# Mutating a minibinder against an archaeal thioredoxin

Target, an archaeal thioredoxin: MSLELIDFSATWCGPCRMQKPIIEELKTKYAKVNFRIVDIDESPDMARTYNIHAVPTLVVLKDGKEVSRFVGVSSKEKLETEIGKYL

Starting minibinder, 73 residues: RKLKSGDRLFIEDEDGEEVEFLAVYNKKYKRWIFEIVSDPSILIALDEGSEKEEYVEEVKEFLKEIYNLEIKQ

The site lay mostly on target loops: T11, W12 and C13 with neighboring P15, the acidic D41, the H53 to V55 stretch, and V71 to V73. Binder residues Y29, R31, I33, L43 and A45 gathered around target W12, and R31 formed a salt bridge with target D41.

All structures and binding outcomes here were computed, not measured. Each design was made from the best one so far, called the reference, and mutations always refer to the binder.

## 1. S41E

Binder S41, in a loop, rested against target V73. The predicted effect of S41E on target engagement was a large reduction relative to the reference. Glutamate still touched V73, but binder R31 came off target W12. A long, charged side chain probably suited this nonpolar neighbor poorly.

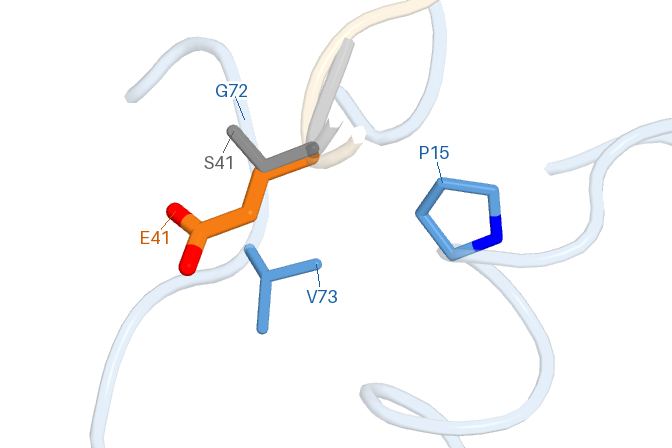
S41E, with the old side chain in gray, the new one in orange, and target P15, G72 and V73 in blue. In every panel, a dashed line is a polar contact in that particular model; only those that persist from model to model count as bonds in the text.

## 2. Y29E

Binder loop residue Y29 hydrogen-bonded to target T11 and lay against W12 and D41. For the Y29E variant, predicted affinity declined sharply. Glutamate kept only the D41 contact, and binder R31 lost its packing with target W12. Repulsion between the carboxylates likely compounded the loss of the aromatic ring and hydrogen bond.

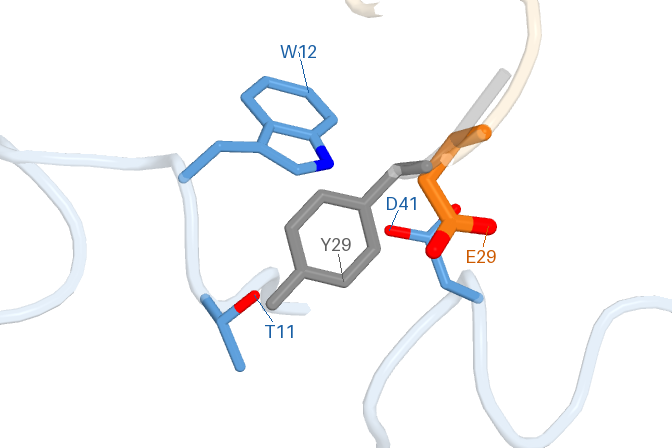
Y29E beside target T11, W12 and D41.

## 3. I33V+S41K

Binder I33, on the third strand, touched target W12, while S41 touched target V73. The double mutant was predicted to bind more weakly than the reference. Both contacts survived. Valine may have covered the tryptophan less fully, or lysine may have fitted poorly beside V73, but the effects were not separated.

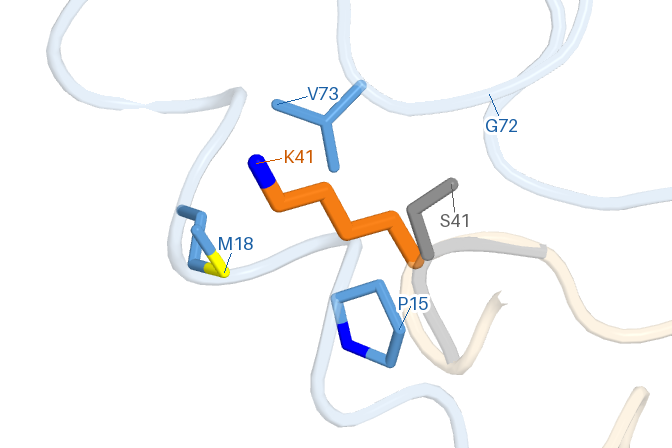
S41K near target P15, M18, G72 and V73.

## 4. I33F+I66R

Binder I33 met target W12, and I66, on the helix, met target H53. Modelled engagement for I33F+I66R fell far below the reference. The binder could not be placed reliably on the target, leaving no new contacts to interpret, and either mutation could have been responsible.

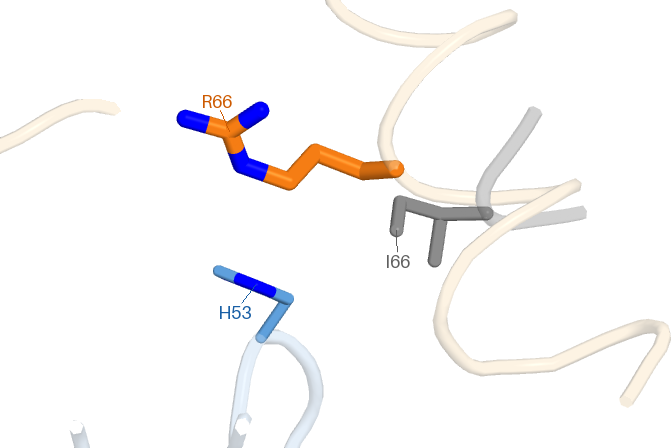
I66R with target H53.

## 5. S41T

This mutation added a methyl group to binder S41, next to target V73. For the S41T variant, predicted affinity held steady, and the reference was kept. Threonine retained the contact and showed a backbone hydrogen bond to V73. The position seemed to accept small hydroxyl side chains.

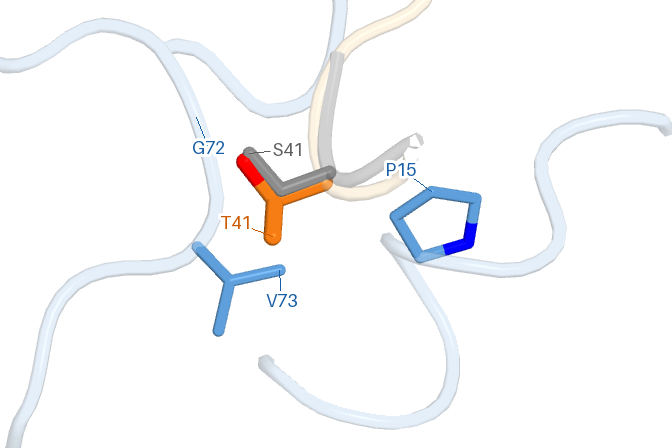
S41T alongside target P15, G72 and V73.

## 6. A45N

Binder A45, in a loop, touched target W12 and made a backbone hydrogen bond with target H53. With A45N, the binder was expected to bind more weakly than the reference. Both interactions persisted, so the contacts alone did not explain the drop. Partly burying a polar amide against tryptophan may have been costly.

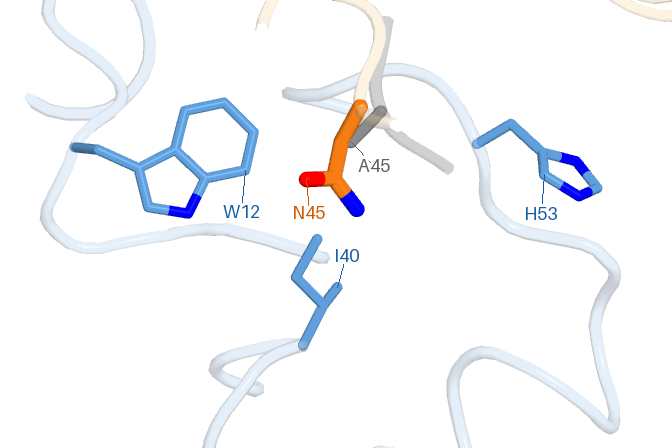
A45N among target W12, I40 and H53.

## 7. A45V

The same alanine, lying against target W12 and backbone-bonded to H53, became valine. Predicted engagement improved, and A45V was carried forward in the new reference. Valine kept those interactions and added packing against target I40 and H53. Its branched, nonpolar side chain probably filled space that alanine left open, without asparagine's need for polar partners.

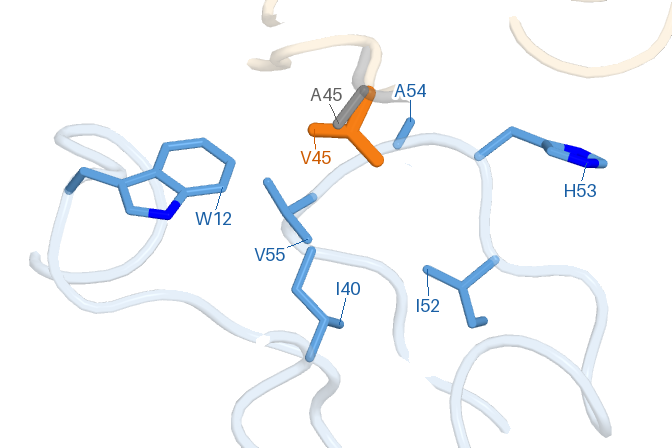
A45V with target W12, I40 and I52 through V55.

## 8. Y29L+S41M

Binder Y29 contacted target T11, W12 and D41, and in this reference S41 both touched and backbone-bonded to target V73. For the Y29L+S41M variant, computed affinity dropped steeply. Methionine additionally reached target M18, but leucine retained only W12. Binder R31 slipped off target W12 and I40, and binder E70 lost a hydrogen bond to target H53. Given design 2, removing the tyrosine was a plausible cause, though methionine may have contributed.

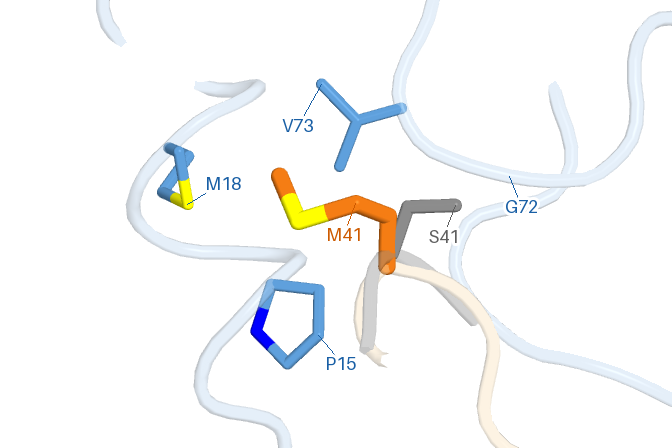
S41M near target P15, M18, G72 and V73.

## 9. P40E+L43W

Binder P40 only grazed target P15. In the same loop, L43 nestled against target W12, C13 and P15 and made a backbone hydrogen bond with V55. This design was predicted to bind more weakly than the reference. Glutamate stayed peripheral, while tryptophan kept leucine's contacts and added target G14. Binder E70 replaced F62 in packing against target H53. The bulky ring may have shifted the binder, although its effect was not isolated.

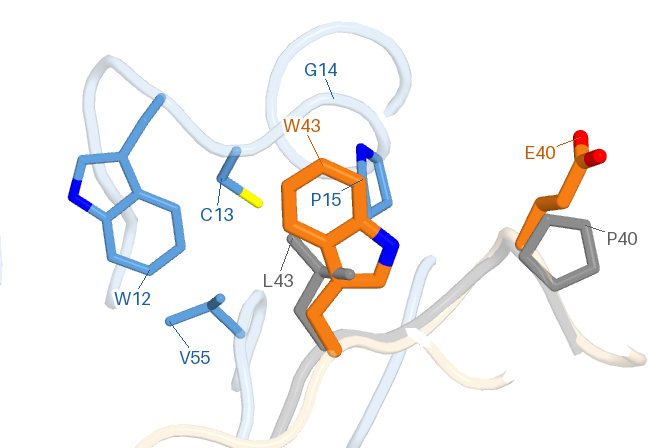
P40E+L43W with target W12, C13, G14, P15 and V55.

## 10. I33E

Binder I33 offered a hydrocarbon surface to target W12. The predicted effect of I33E was a large loss of engagement. Glutamate still reached W12, but binder L43 traded target C13 and P15 for packing against V55, and binder R31 left target I40. A charge against the indole ring probably unsettled the surrounding cluster.

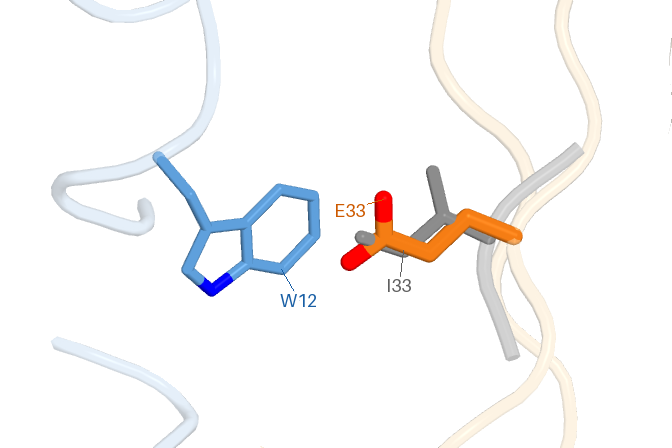
I33E next to target W12.

## 11. I33S

Here binder I33, the same neighbor of target W12, became small and polar. For the I33S variant, modelled affinity declined greatly. Serine touched W12 and binder F62 gained target A54, but binder R31 lost target W12 and I40, and binder I66 lost target H53. Together with I33E, this suggested a need for nonpolar bulk, beyond simply avoiding charge.

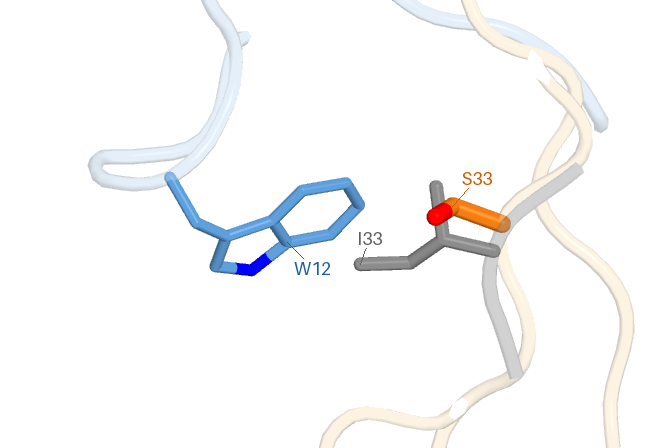
I33S next to target W12.

## 12. L43F

Binder L43 sat against target W12, C13 and P15, with its backbone bonded to V55. The L43F binder was predicted to bind far more weakly than the reference. Phenylalanine kept all but the C13 contact. Binder I66 gained target V71, but binder Y29 and R31 came off target W12, and Y29 lost its bond to target T11. The rigid ring apparently could not take leucine's place without displacing its neighbors.

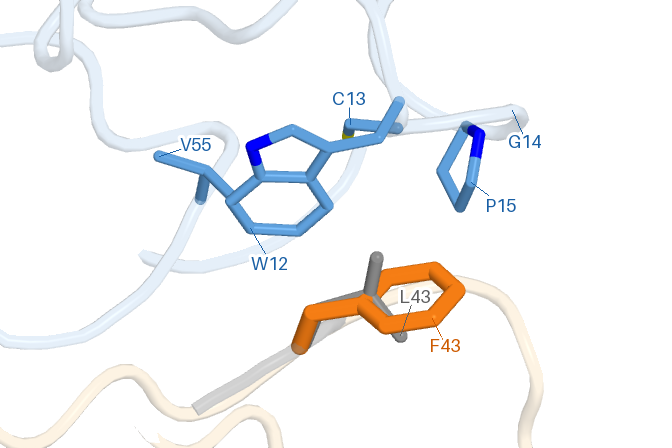
L43F among target W12, C13, G14, P15 and V55.

## 13. I42Y+I71F

Binder loop residue I42 lay on target V71 and G72, while helix residue I71 just brushed target V71. Computed engagement for the pair was reduced relative to the reference. Tyrosine added target A54, phenylalanine found no lasting contact, and binder E70 lost its hydrogen bond to target H53. Either ring might have disturbed how the helix sat.

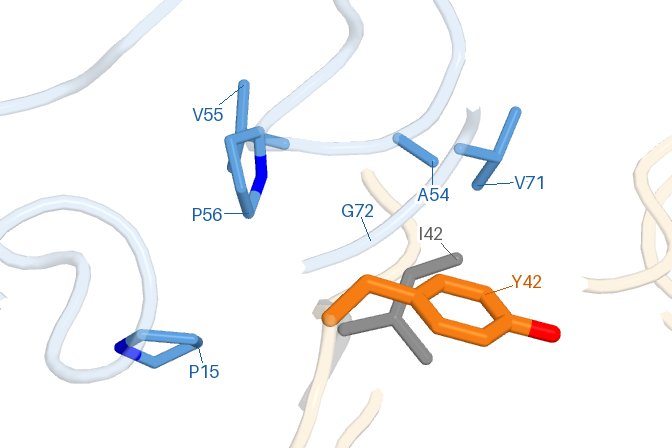
I42Y facing target P15, A54, V55, P56, V71 and G72.

## 14. E48L

Binder E48, in a loop, skimmed target D41 and P44. For the E48L variant, predicted affinity was essentially unchanged, and the mutation was not kept. Leucine made no persistent target contact, suggesting that this edge position contributed little.

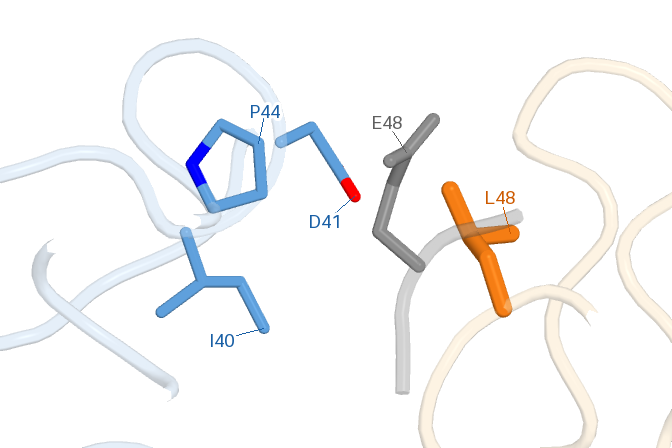
E48L near target I40, D41 and P44.

## 15. N26D+L43F

Binder N26, on the second strand, had only glancing contact with target W12, whereas L43 engaged target W12, C13, P15 and V55. This design was expected to bind much more weakly than the reference. Aspartate remained marginal and phenylalanine again lost C13. Binder Y29 lost its bond to target T11, and binder R31 left target W12 and I40. The resemblance to design 12 suggested that L43F was enough to explain the drop.

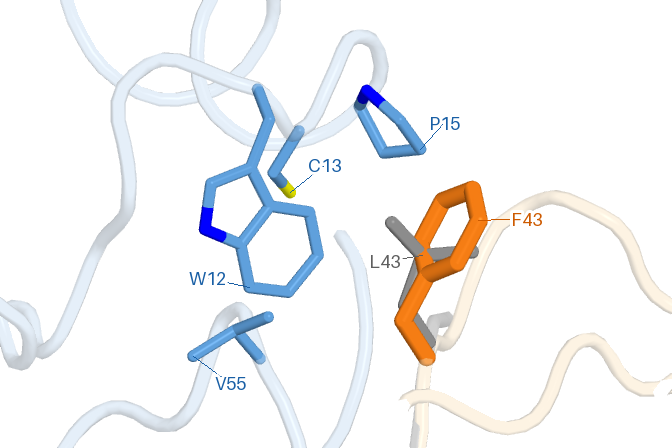
L43F with target W12, C13, P15 and V55.

## 16. I42L+F62Y

Binder I42 rested on target V71 and G72, and helix residue F62 on target H53. Predicted engagement improved with I42L+F62Y, and both mutations joined the reference. Leucine made only light contacts, spread over target P15, A54 to P56, V71 and G72. Tyrosine merely grazed H53, which binder E70 now packed against. These contacts did not clearly explain the gain, and neither mutation was tested alone.

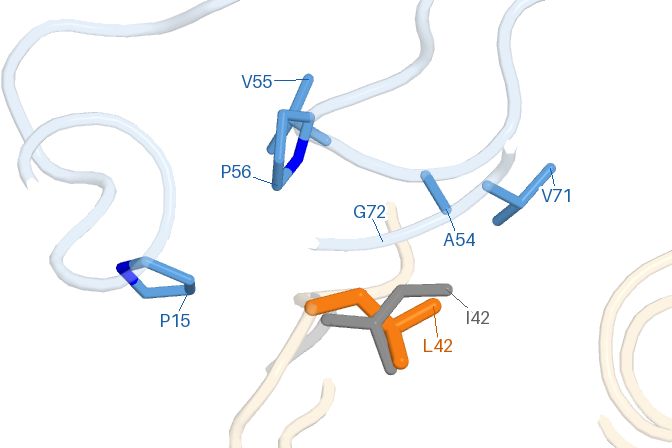
I42L facing target P15, A54, V55, P56, V71 and G72.

## 17. E61K

Binder E61, on the helix, had no consistent contact with the target. For the E61K variant, predicted affinity declined. Lysine made no stable contact either. Binder Y62 gained packing and a hydrogen bond with target H53, and binder I66 reached target V71. However, binder Y29 lost its bond to target T11, and binder R31 and V45 lost packing with target W12 and H53, respectively. The charge reversal may have acted indirectly by shifting the binder.

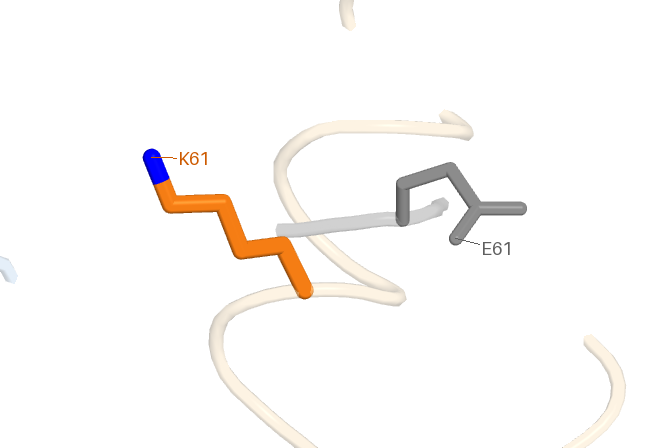
E61K, with the old binder overlaid on the new pose and no target residue near enough to draw.

## What the predictions favor

The best design was number 16, carrying I42L+A45V+F62Y. It was predicted to bind far better than the starting binder, with a confidently modelled interface.

Final sequence: RKLKSGDRLFIEDEDGEEVEFLAVYNKKYKRWIFEIVSDPSLLIVLDEGSEKEEYVEEVKEYLKEIYNLEIKQ

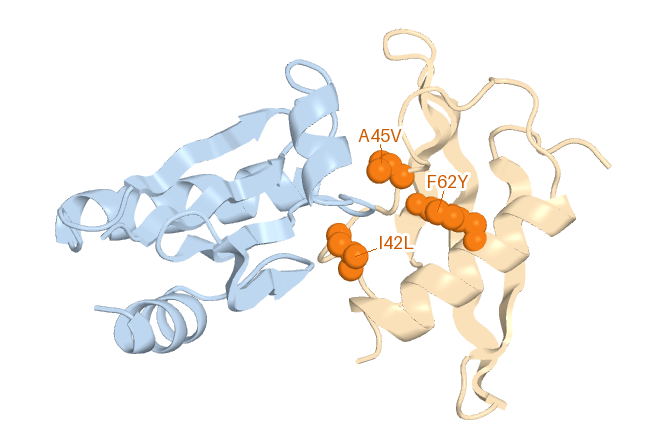
The final complex, with the target in pale blue, the binder in pale orange and the mutated side chains as orange spheres.

The predictions favor a binder that surrounds target W12 with closely fitted side chains. That means tyrosine at 29 to pack and bond to target T11, arginine at 31 to pair with target D41, isoleucine at 33, leucine at 43 and a compact, nonpolar valine at 45. Backbone hydrogen bonds from binder positions 41, 43 and 45 engage target V73, V55 and H53, while binder I66 and E70 also meet H53. Serine or threonine suits position 41, and L42 with Y62 is favored as a pair.

The changes to avoid are polar residues at 33 or 45, aromatic rings at 43, loss of the tyrosine at 29, lysine at 61, and glutamate, or possibly any long side chain, at 41. Reaching extra target residues did not improve predicted binding when the packing around target W12 loosened at the same time.